Designing a minibinder for a probable chorismate pyruvate-lyase

The target is a probable chorismate pyruvate-lyase from Alteromonadales, and the binder is an 85-residue helical miniprotein.

Target sequence: MAQTAHLNPKLHEWLFDKSSLTARLSEDTTRFQVQVLREGIAKLAPHEQSFFATDTNMHSREVILICDGVPQVYARTLIPEETLAYADHQLAKLGATSLGAVLFQSPEMTRSDIEATYFNPDSALHTLSQQLGQPTQKRLWARRSIFKLATHPLMVAEYFLPAATAYK

Starting binder sequence: MKKEIERIFEVANKFEANVEVIENLFEALDDILEGKVTEKVVEKYAETAEKFKRIILWAGEEDAEEVAKILDRVLKYAKEEYKKQ

The two are predicted to dock like this:
Amino acid sequence: MAQTAHLNPKLHEWLFDKSSLTARLSEDTTRFQVQVLREGIAKLAPHEQSFFATDTNMHSREVILICDGVPQVYARTLIPEETLAYADHQLAKLGATSLGAVLFQSPEMTRSDIEATYFNPDSALHTLSQQLGQPTQKRLWARRSIFKLATHPLMVAEYFLPAATAYK
Amino acid sequence: MKKEIERIFEVANKFEANVEVIENLFEALDDILEGKVTEKVVEKYAETAEKFKRIILWAGEEDAEEVAKILDRVLKYAKEEYKKQ
């Protein structure tokens, strides 16, 4: 019988915290910034395909969450076109300023169980980390969930960069 | 089938997260190895194997495609064993 390895408790707590990661980071930060890396039409990776009923037009938004000048999280959001249209309607209806606000302020929101994984050195995440001035040979970790706004799904994946508090 | 299941254990033991998914996967695999293939075992295996497959493909593990195929073969085997009961 094999047994499951257990994560460092602090890292585990950060990975499986069901609250808003953006809200959590901003509460502990004097100057919180969001830098948009890319936004536009994207295709699903093989590991993303089972999350969505059809391979329709997907909107992708990739950002860096920056805390007091230090990049801590790379986030990738995948939103089907129909979900984006619904979310835009909810933004106007609720007076919200962002998709994150719609998700966590809406009584219609549900969230799947959080999946987490690690990445060995030479991953694309390590390449990004190096470009951000944070090279490392340690494993890096990510989490993701499917959110549904009513019945309209979207995926949020959050990758902890080497300087993230979760590793300290 | 024993060797294929042992391969799944080897890859899964590298993961420190998703403890519940991994534990449920291991429990279902143990039951399959012991011939205790009920409907609940097949359902638990199918669900946890699919989650594990997504995770290893996302991580980009060297053996991810091999293990994904093994996971599918074990599912087929388990369904066939259940039908015999």
């Amino acid at each position: 019988m094999a047994q499951t390895a257990h994560l460092n408790p602090k890292l585990h707590e950060w990975l499986f915290d069901k609250s808003s990661l953006t809200a959590r980071l901003s509460e502990d930060t004097t100057r919180f910034q969001v830098q948009v890396l890319r936004e536009g039409i994207a295709k699903l990776a093989p590991h993303e395909q089972s999350f969505f009923a059809t391979d329709t037009n997907m909107h992708s938004r990739e950002v860096i969450l920056i805390c007091d000048g230090v990049p801590q999280v790379y986030a990738r959001t995948l939103i089907p076109e129909e979900t984006l249209a619904y979310a835009d309607h909810q933004l106007a209806k609720l007076g919200a300023t962002s998709l994150g606000a719609v998700l966590f302020q809406s009584p219609e929101m549900t969230r799947s169980d959080i999946e987490a994984t690690y990445f060995n050195p030479d991953s694309a995440l390590h390449t990004l980390s190096q470009q951000l001035g944070q090279p490392t040979q340690k494993r890096l970790w990510a989490r993701r969930s499917i959110f549904k706004l009513a019945t309209h799904p979207l995926m949020v994946a959050e990758y902890f960069l080497p300087a993230a508090t979760a590793y300290k | 089938m024993k060797k294929e299941i042992e391969r799944i254990f080897e890859v899964a033991n590298k993961f420190e997260a998703n403890v519940e998914v991994i534990e449920n996967l291991f429990e279902a695999l143990d039951d399959i190895l012991e011939g205790k293939v009920t409907e609940k075992v097949v359902e638990k295996y199918a669900e946890t194997a699919e989650k594990f497959k997504r995770i290893i493909l996302w991580a980009g593990e060297e053996d991810a495609e091999e293990v994904a195929k093994i996971l599918d073969r074990v599912l087929k085997y388990a369904k066939e064993e259940y039908k015999k009961q």

The site on the target combines a strand surface (Glu115 to Phe119, Trp141 to Arg144, and Tyr159), a helix bearing His47, Ser50 and Phe51, and the N-terminal segment. Nothing here is measured in a lab: every structure and every effect comes from a computer prediction. Each mutant is compared with the parent sequence, the best design up to that point. Swaps are always in the binder, and target residues are identified as such.

1. Q: The binder's loop residue Glu16 packs against target Ala5, Leu7 and Trp141. What does Glu16Ser do to predicted affinity? A: Nothing meaningful, and the parent sequence stays. Serine only grazes target Thr4, so the glutamate's packing seems to be worth little in this setting.

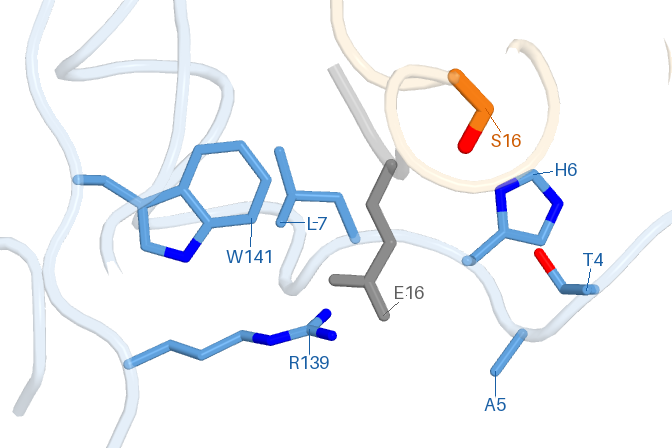
Glu16Ser near target Thr4, Ala5, Leu7 and Trp141, with the old side chain gray, the new one orange and target residues blue. Dashes in these pictures mark polar contacts in a single prediction; the text counts only contacts that most of the models share.

2. Q: Ala17, in the same loop, rests on target Leu7, Ala116 and Trp141, while Val19 in helix 2 brushes target Thr4, Ala5 and His6. Is Ala17Ile/Val19Glu beneficial, detrimental or neutral? A: Beneficial in the prediction, and both swaps enter the parent sequence. Ile17 keeps alanine's partners and also reaches target Phe16, whereas Glu19 only skims target His12. Better filling of a hydrophobic patch is a plausible reason, though the swaps are not tested apart.

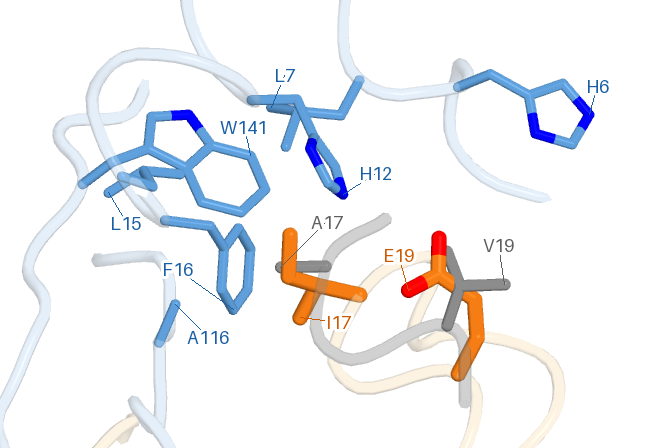
Ala17Ile/Val19Glu with target Leu7, His12, Phe16, Ala116 and Trp141.

3. Q: Phe15 in helix 1 lies against target Tyr118. Trp58 in helix 3 nestles among target His47, Glu115 to Thr117, Phe119 and Ala142 to Arg144, and hydrogen-bonds to target Tyr159. Consider Phe15Val/Trp58Gln: does it raise, lower or preserve binding? A: It lowers predicted binding sharply and is discarded. The binder adopts a different pose, in which neither new residue holds a steady contact. Losing the broad indole ring probably matters most, but Phe15Val may share the blame.

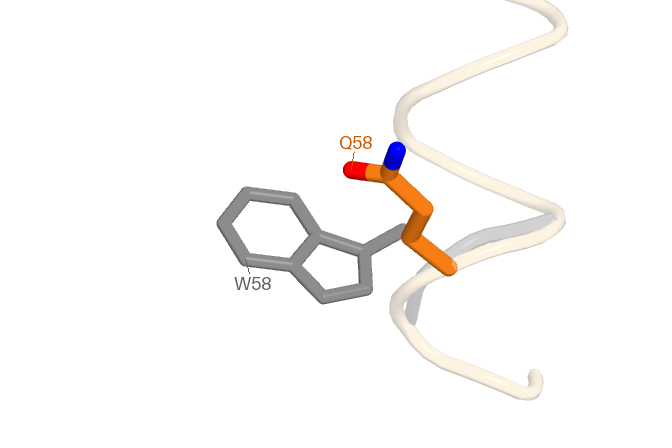
Trp58Gln, with the old binder laid onto the new pose and no target residue near enough to draw.

4. Q: Glu19 lightly touches target His12, and Ala59 in helix 3 sits at the edge of target Thr117, Tyr118 and Phe119. What does Glu19Tyr/Ala59Leu do to affinity? A: Computed affinity falls steeply, so the pair is dropped. Tyr19 meets target His6 and Leu59 meets target Thr117, but the binder's Phe15 comes off target Tyr118. Leucine may be too bulky so near the strand, although the tyrosine could also be responsible.

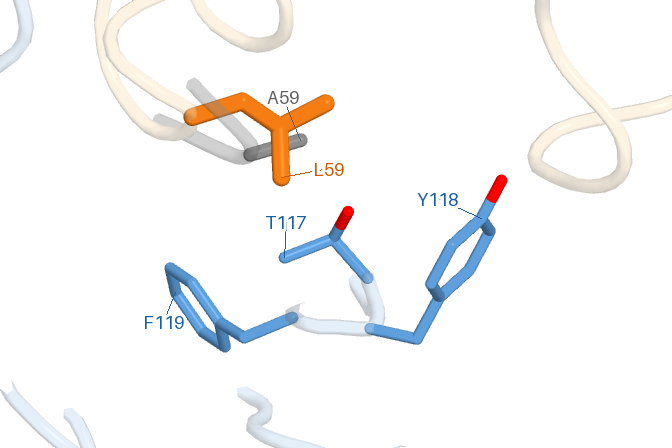
Ala59Leu beside target Thr117, Tyr118 and Phe119.

5. Q: Arg54 in helix 3 packs on target His47 and Phe51, hydrogen-bonds to target Ser50 and forms a salt bridge with target Glu115. Glu61, in a loop, hydrogen-bonds to target Tyr118 and Asn120. Which label fits Arg54Val/Glu61Ala: beneficial, detrimental or neutral? A: Strongly detrimental in the model, and it is not kept. No reliable pose emerges, so new contacts cannot be read. Short nonpolar side chains cannot supply the old polar bonds, which may explain the loss.

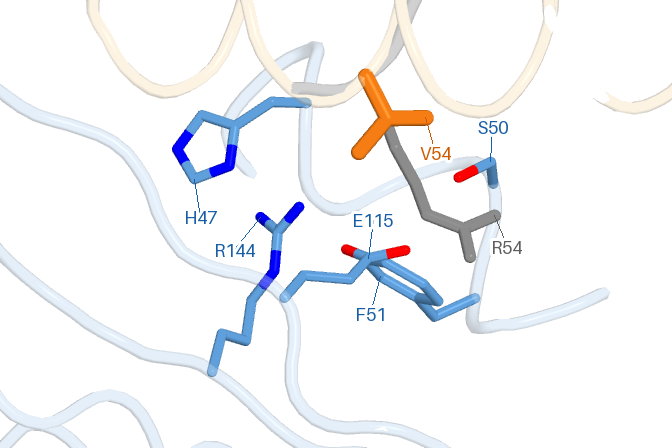
Arg54Val with target His47, Ser50, Phe51, Glu115 and Arg144.

6. Q: Ile17 sits against target Leu7, Phe16, Ala116 and Trp141. Does Ile17Gln raise, lower or preserve binding? A: It preserves predicted binding, and isoleucine stays. Glutamine gives up target Ala116 but still reaches the other partners. Its methylene groups can lie against nonpolar surfaces, so reach may count for more here than strict hydrophobicity.

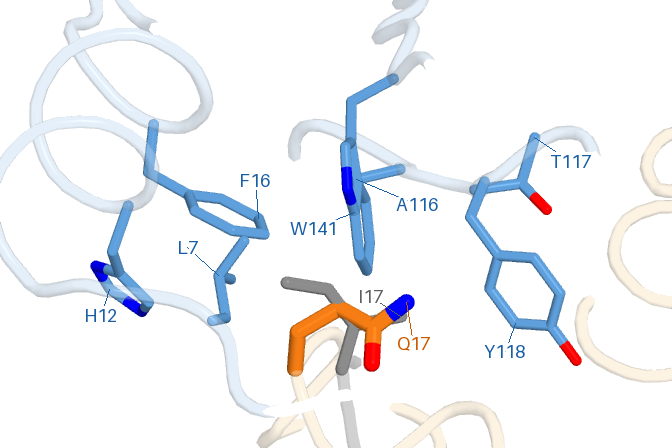
Ile17Gln among target Leu7, Phe16, Ala116 and Trp141.

7. Q: Asn13 in helix 1 has no steady partner, while Arg54 links the target's helix to its Glu115. What does Asn13Thr/Arg54Tyr do to affinity? A: It lowers predicted affinity, and the parent sequence stands. Thr13 grazes target Met1. Tyr54 packs on target Pro46, His47 and Ser50, but the salt bridge and the hydrogen bond to Ser50 are gone. A ring probably replaces only part of what arginine offers, though the threonine's share is unknown.

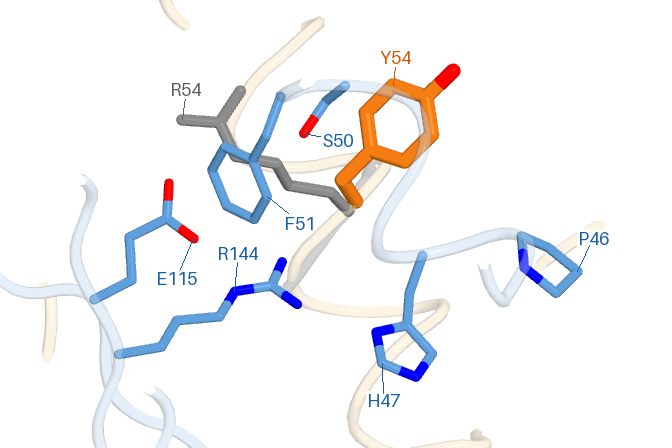
Arg54Tyr near target Pro46, His47, Ser50 and Glu115.

8. Q: Ile17 covers the patch around target Trp141, and Leu57 in helix 3 leans on target His47. Choose one label for Ile17Ala/Leu57Tyr: beneficial, detrimental or neutral. A: Detrimental by a wide predicted margin, so neither swap stays. Ala17 retains only target Trp141, and Tyr57 hardly reaches target His47. One side chain may be too small and the other too large, with either or both causing the drop.

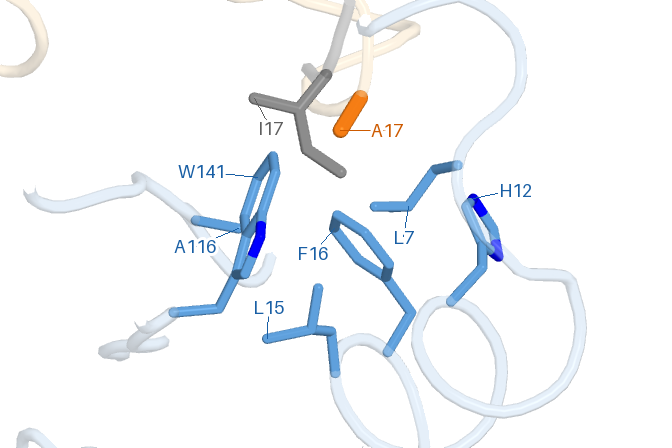
Ile17Ala with target Leu7, Phe16, Ala116 and Trp141.

9. Q: In the present parent sequence, Glu16 packs on target His6. Consider Glu16Ser in this background: does it raise, lower or preserve binding? A: It raises predicted binding and is carried forward. Ser16 only brushes target Gln3, Thr4 and Ala5, and the binder's Ile17 loses target Ala116, so the contacts do not explain the gain. The same swap is neutral in mutant 1, which suggests that its value depends on its neighbours.

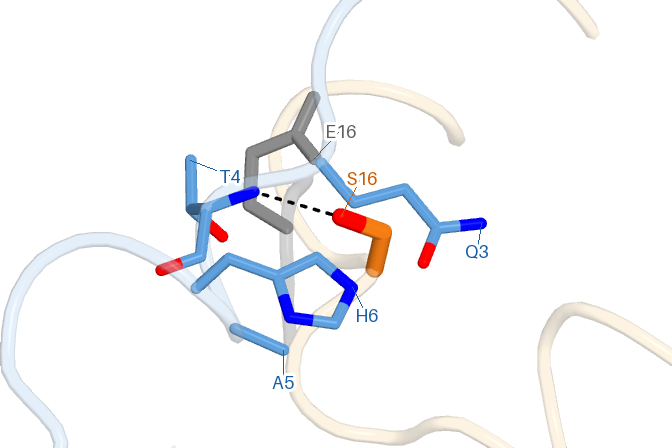
Glu16Ser beside target Gln3, Thr4, Ala5 and His6.

10. Q: Lys14 in helix 1 packs on target Tyr118. Arg54 has its earlier contacts plus a backbone hydrogen bond with target Arg144. What does Lys14Arg/Arg54Ile do to affinity? A: Modelled affinity drops greatly, and the mutant is set aside. Arg14 adds a hydrogen bond to target Tyr118, but Ile54 keeps only target His47. The lost polar network at position 54 is the likelier cause.

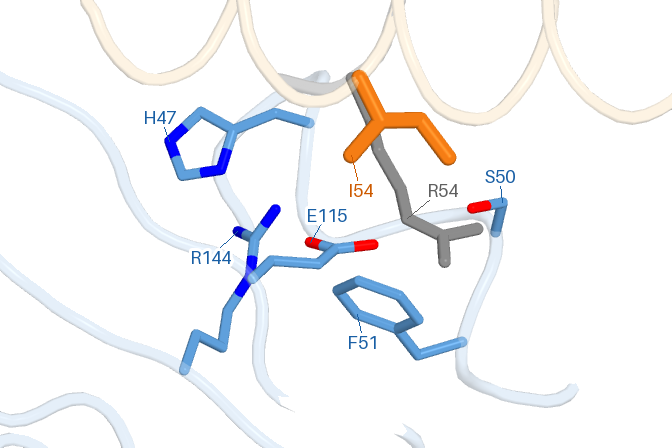
Arg54Ile with target His47, Ser50, Phe51, Glu115 and Arg144.

11. Q: Ser16 skims the target's N-terminus, and Ile17 now packs on target His12, Phe16 and Trp141. Is Ser16Asp/Ile17Ala beneficial, detrimental or neutral? A: Detrimental in the prediction, so it is dropped. Asp16 grazes target Gln3 and His6, Ala17 holds only target Trp141, and the binder's Arg54 lets go of target His47 and Ser50. An underfilled patch would fit mutant 8 too, but aspartate may contribute.

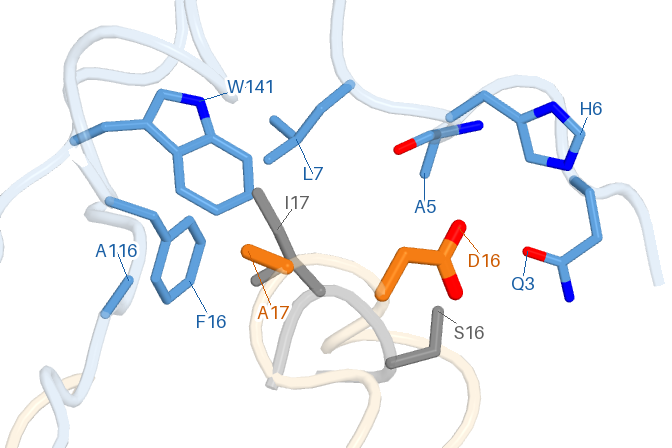
Ser16Asp/Ile17Ala near target Gln3, His6, Phe16 and Trp141.

12. Q: Arg54 touches target His47, Ser50 and Phe51 and pairs with target Glu115, close to the like charge of target Arg144. Does Arg54Lys raise, lower or preserve binding? A: It lowers predicted binding severely, and arginine stays. Lysine keeps hydrogen bonds with target Ser50 and Arg144 but loses the salt bridge and the packing on both rings. This lone swap suggests that positive charge is not enough: arginine's longer reach and flat guanidinium group seem to serve several partners at once.

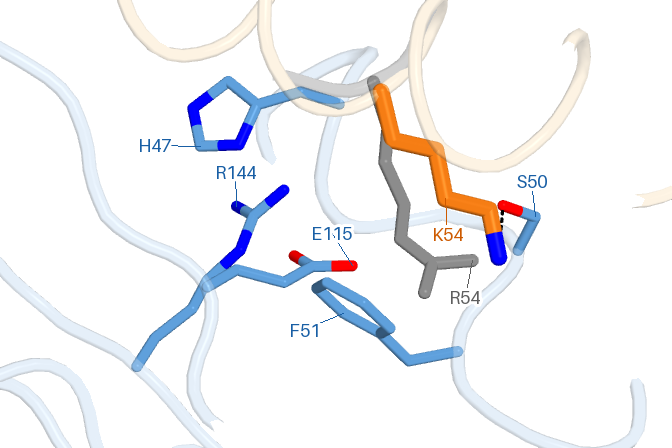
Arg54Lys among target His47, Ser50, Phe51, Glu115 and Arg144.

13. Q: The binder's Glu50, in helix 3, packs on target Ser50 and hydrogen-bonds to it. What does Glu50Asp do to affinity? A: Predicted affinity holds steady, and the parent sequence is unchanged. Aspartate loses the packing but keeps the hydrogen bond, so a shorter carboxylate appears sufficient.

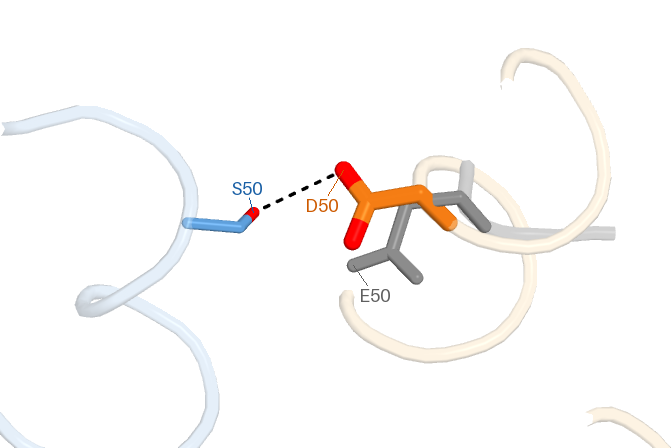
Glu50Asp facing target Ser50.

14. Q: Glu19 brushes target Ala5 and His12, and Ala59 just meets target Thr117, Tyr118 and Phe119. Which label suits Glu19Val/Ala59Leu: beneficial, detrimental or neutral? A: Heavily detrimental as computed, and it is discarded. The model settles on no trustworthy pose. Crowding by Leu59 would also fit mutant 4, but both mutants remove Glu19, so the cause stays open.

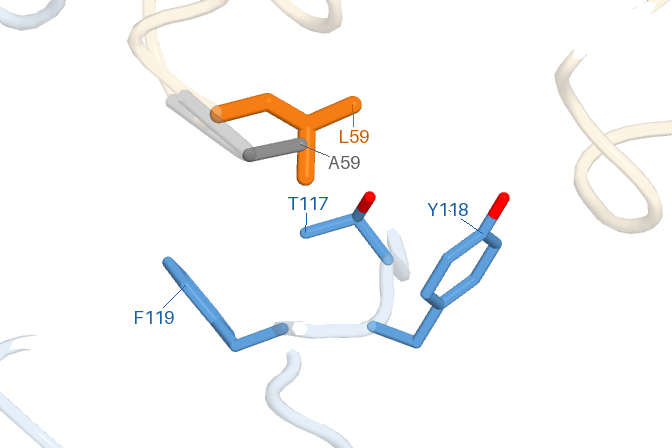
Ala59Leu next to target Thr117, Tyr118 and Phe119.

15. Q: Phe15 rests on target Tyr118, and Glu19 lies at the fringe near target Ala5 and His12. Consider Phe15Leu/Glu19Val: does it raise, lower or preserve binding? A: It lowers predicted binding greatly, and neither swap is kept. Leu15 still packs on target Tyr118, and Val19 grazes target Thr4. These modest changes hardly explain the fall. Ring-to-ring contact may matter, or Glu19 may do more than its contacts show.

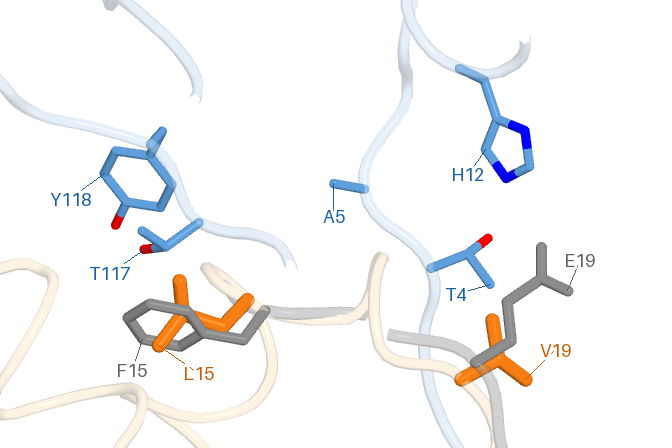
Phe15Leu/Glu19Val with target Thr4, Ala5, His12 and Tyr118.

16. Q: Glu19 makes only its light contacts, while Glu61 hydrogen-bonds to target Tyr118 and Asn120. What does Glu19Asp/Glu61Tyr do to affinity? A: It lowers modelled affinity, so the parent sequence stays. Neither new residue finds a steady partner. The lost hydrogen bonds could be responsible, as could the shorter side chain at position 19.

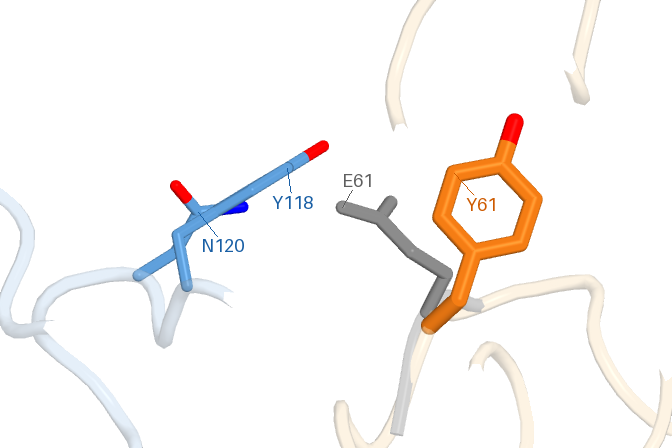
Glu61Tyr near target Tyr118 and Asn120.

17. Q: Val21 in helix 2 has no steady target contact, and Leu57 packs on target His47. Choose one label for Val21Thr/Leu57Val: beneficial, detrimental or neutral. A: Beneficial in the prediction, and both swaps are carried forward. Thr21 stays clear of the target, and Val57 still meets target His47. The binder's Ile17 regains target Ala116 and its Ala59 settles on target Thr117, while Glu61 loses its hydrogen bonds, which evidently are not essential. A smaller residue 57 may let the helix seat better, but neither swap is isolated.

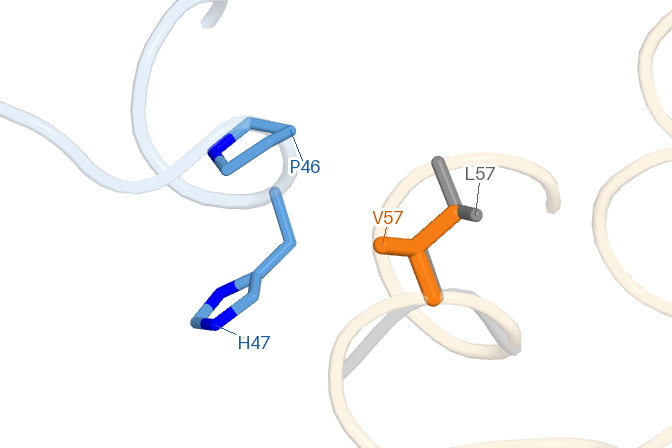
Leu57Val beside target Pro46 and His47.

18. Q: The loop residue Asn18 hydrogen-bonds to the backbone of target Ala116, and Val57 touches target His47. Does Asn18Asp/Val57Ile raise, lower or preserve binding? A: It lowers predicted binding sharply and is not kept. Ile57 still packs on target His47, but Asp18 loses the backbone bond and only grazes target Ile114. Aspartate lacks asparagine's hydrogen-bond donor and brings negative charge toward target Asp113 and Glu115, a plausible cause, although isoleucine's extra bulk may also count.

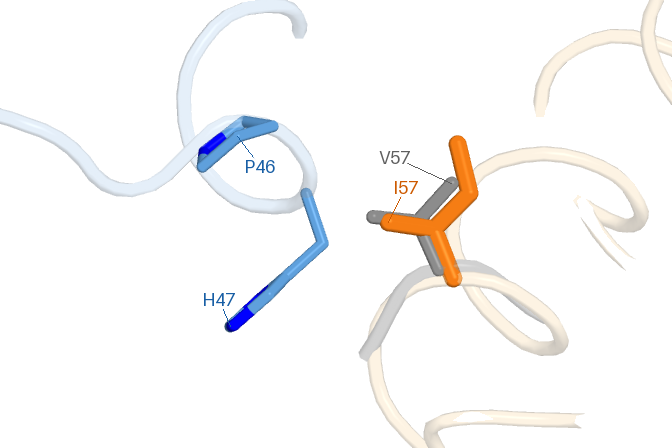
Val57Ile next to target Pro46 and His47.

The best design is mutant 17, which carries Glu16Ser/Ala17Ile/Val19Glu/Val21Thr/Leu57Val. It is predicted to bind far better than the start, with a confidently modelled interface in which Ser16 hydrogen-bonds to the backbone of target Gln3.

Final binder sequence: MKKEIERIFEVANKFSINEETIENLFEALDDILEGKVTEKVVEKYAETAEKFKRIIVWAGEEDAEEVAKILDRVLKYAKEEYKKQ

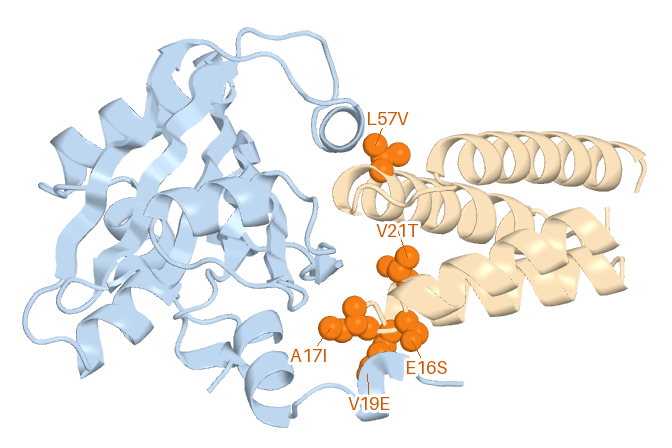
The final complex, with the target pale blue, the binder pale orange and side chains that differ from the start as orange spheres.

What does this target want from a binder? The predictions favor arginine at position 54, spanning the target's helix and Glu115, and tryptophan at 58, set against the strands and bonded to target Tyr159. The case for arginine is firmer, since it rests on a lone swap. They also favor phenylalanine at 15 against target Tyr118, asparagine at 18 for the backbone of target Ala116, and a side chain at 17 that reaches target Phe16, such as isoleucine or glutamine.

Around this core, the predictions favor small residues, with serine at 16, valine at 57 and alanine at 59, and accept either acidic residue at 50. Glutamate at 19 is worth keeping despite its faint contacts, since every mutant replacing it fares worse. Avoid substitutes for Arg54, even lysine. Alanine at 17, aspartate at 18 and added bulk at 57 or 59 also look unfavorable, though those warnings come from paired swaps.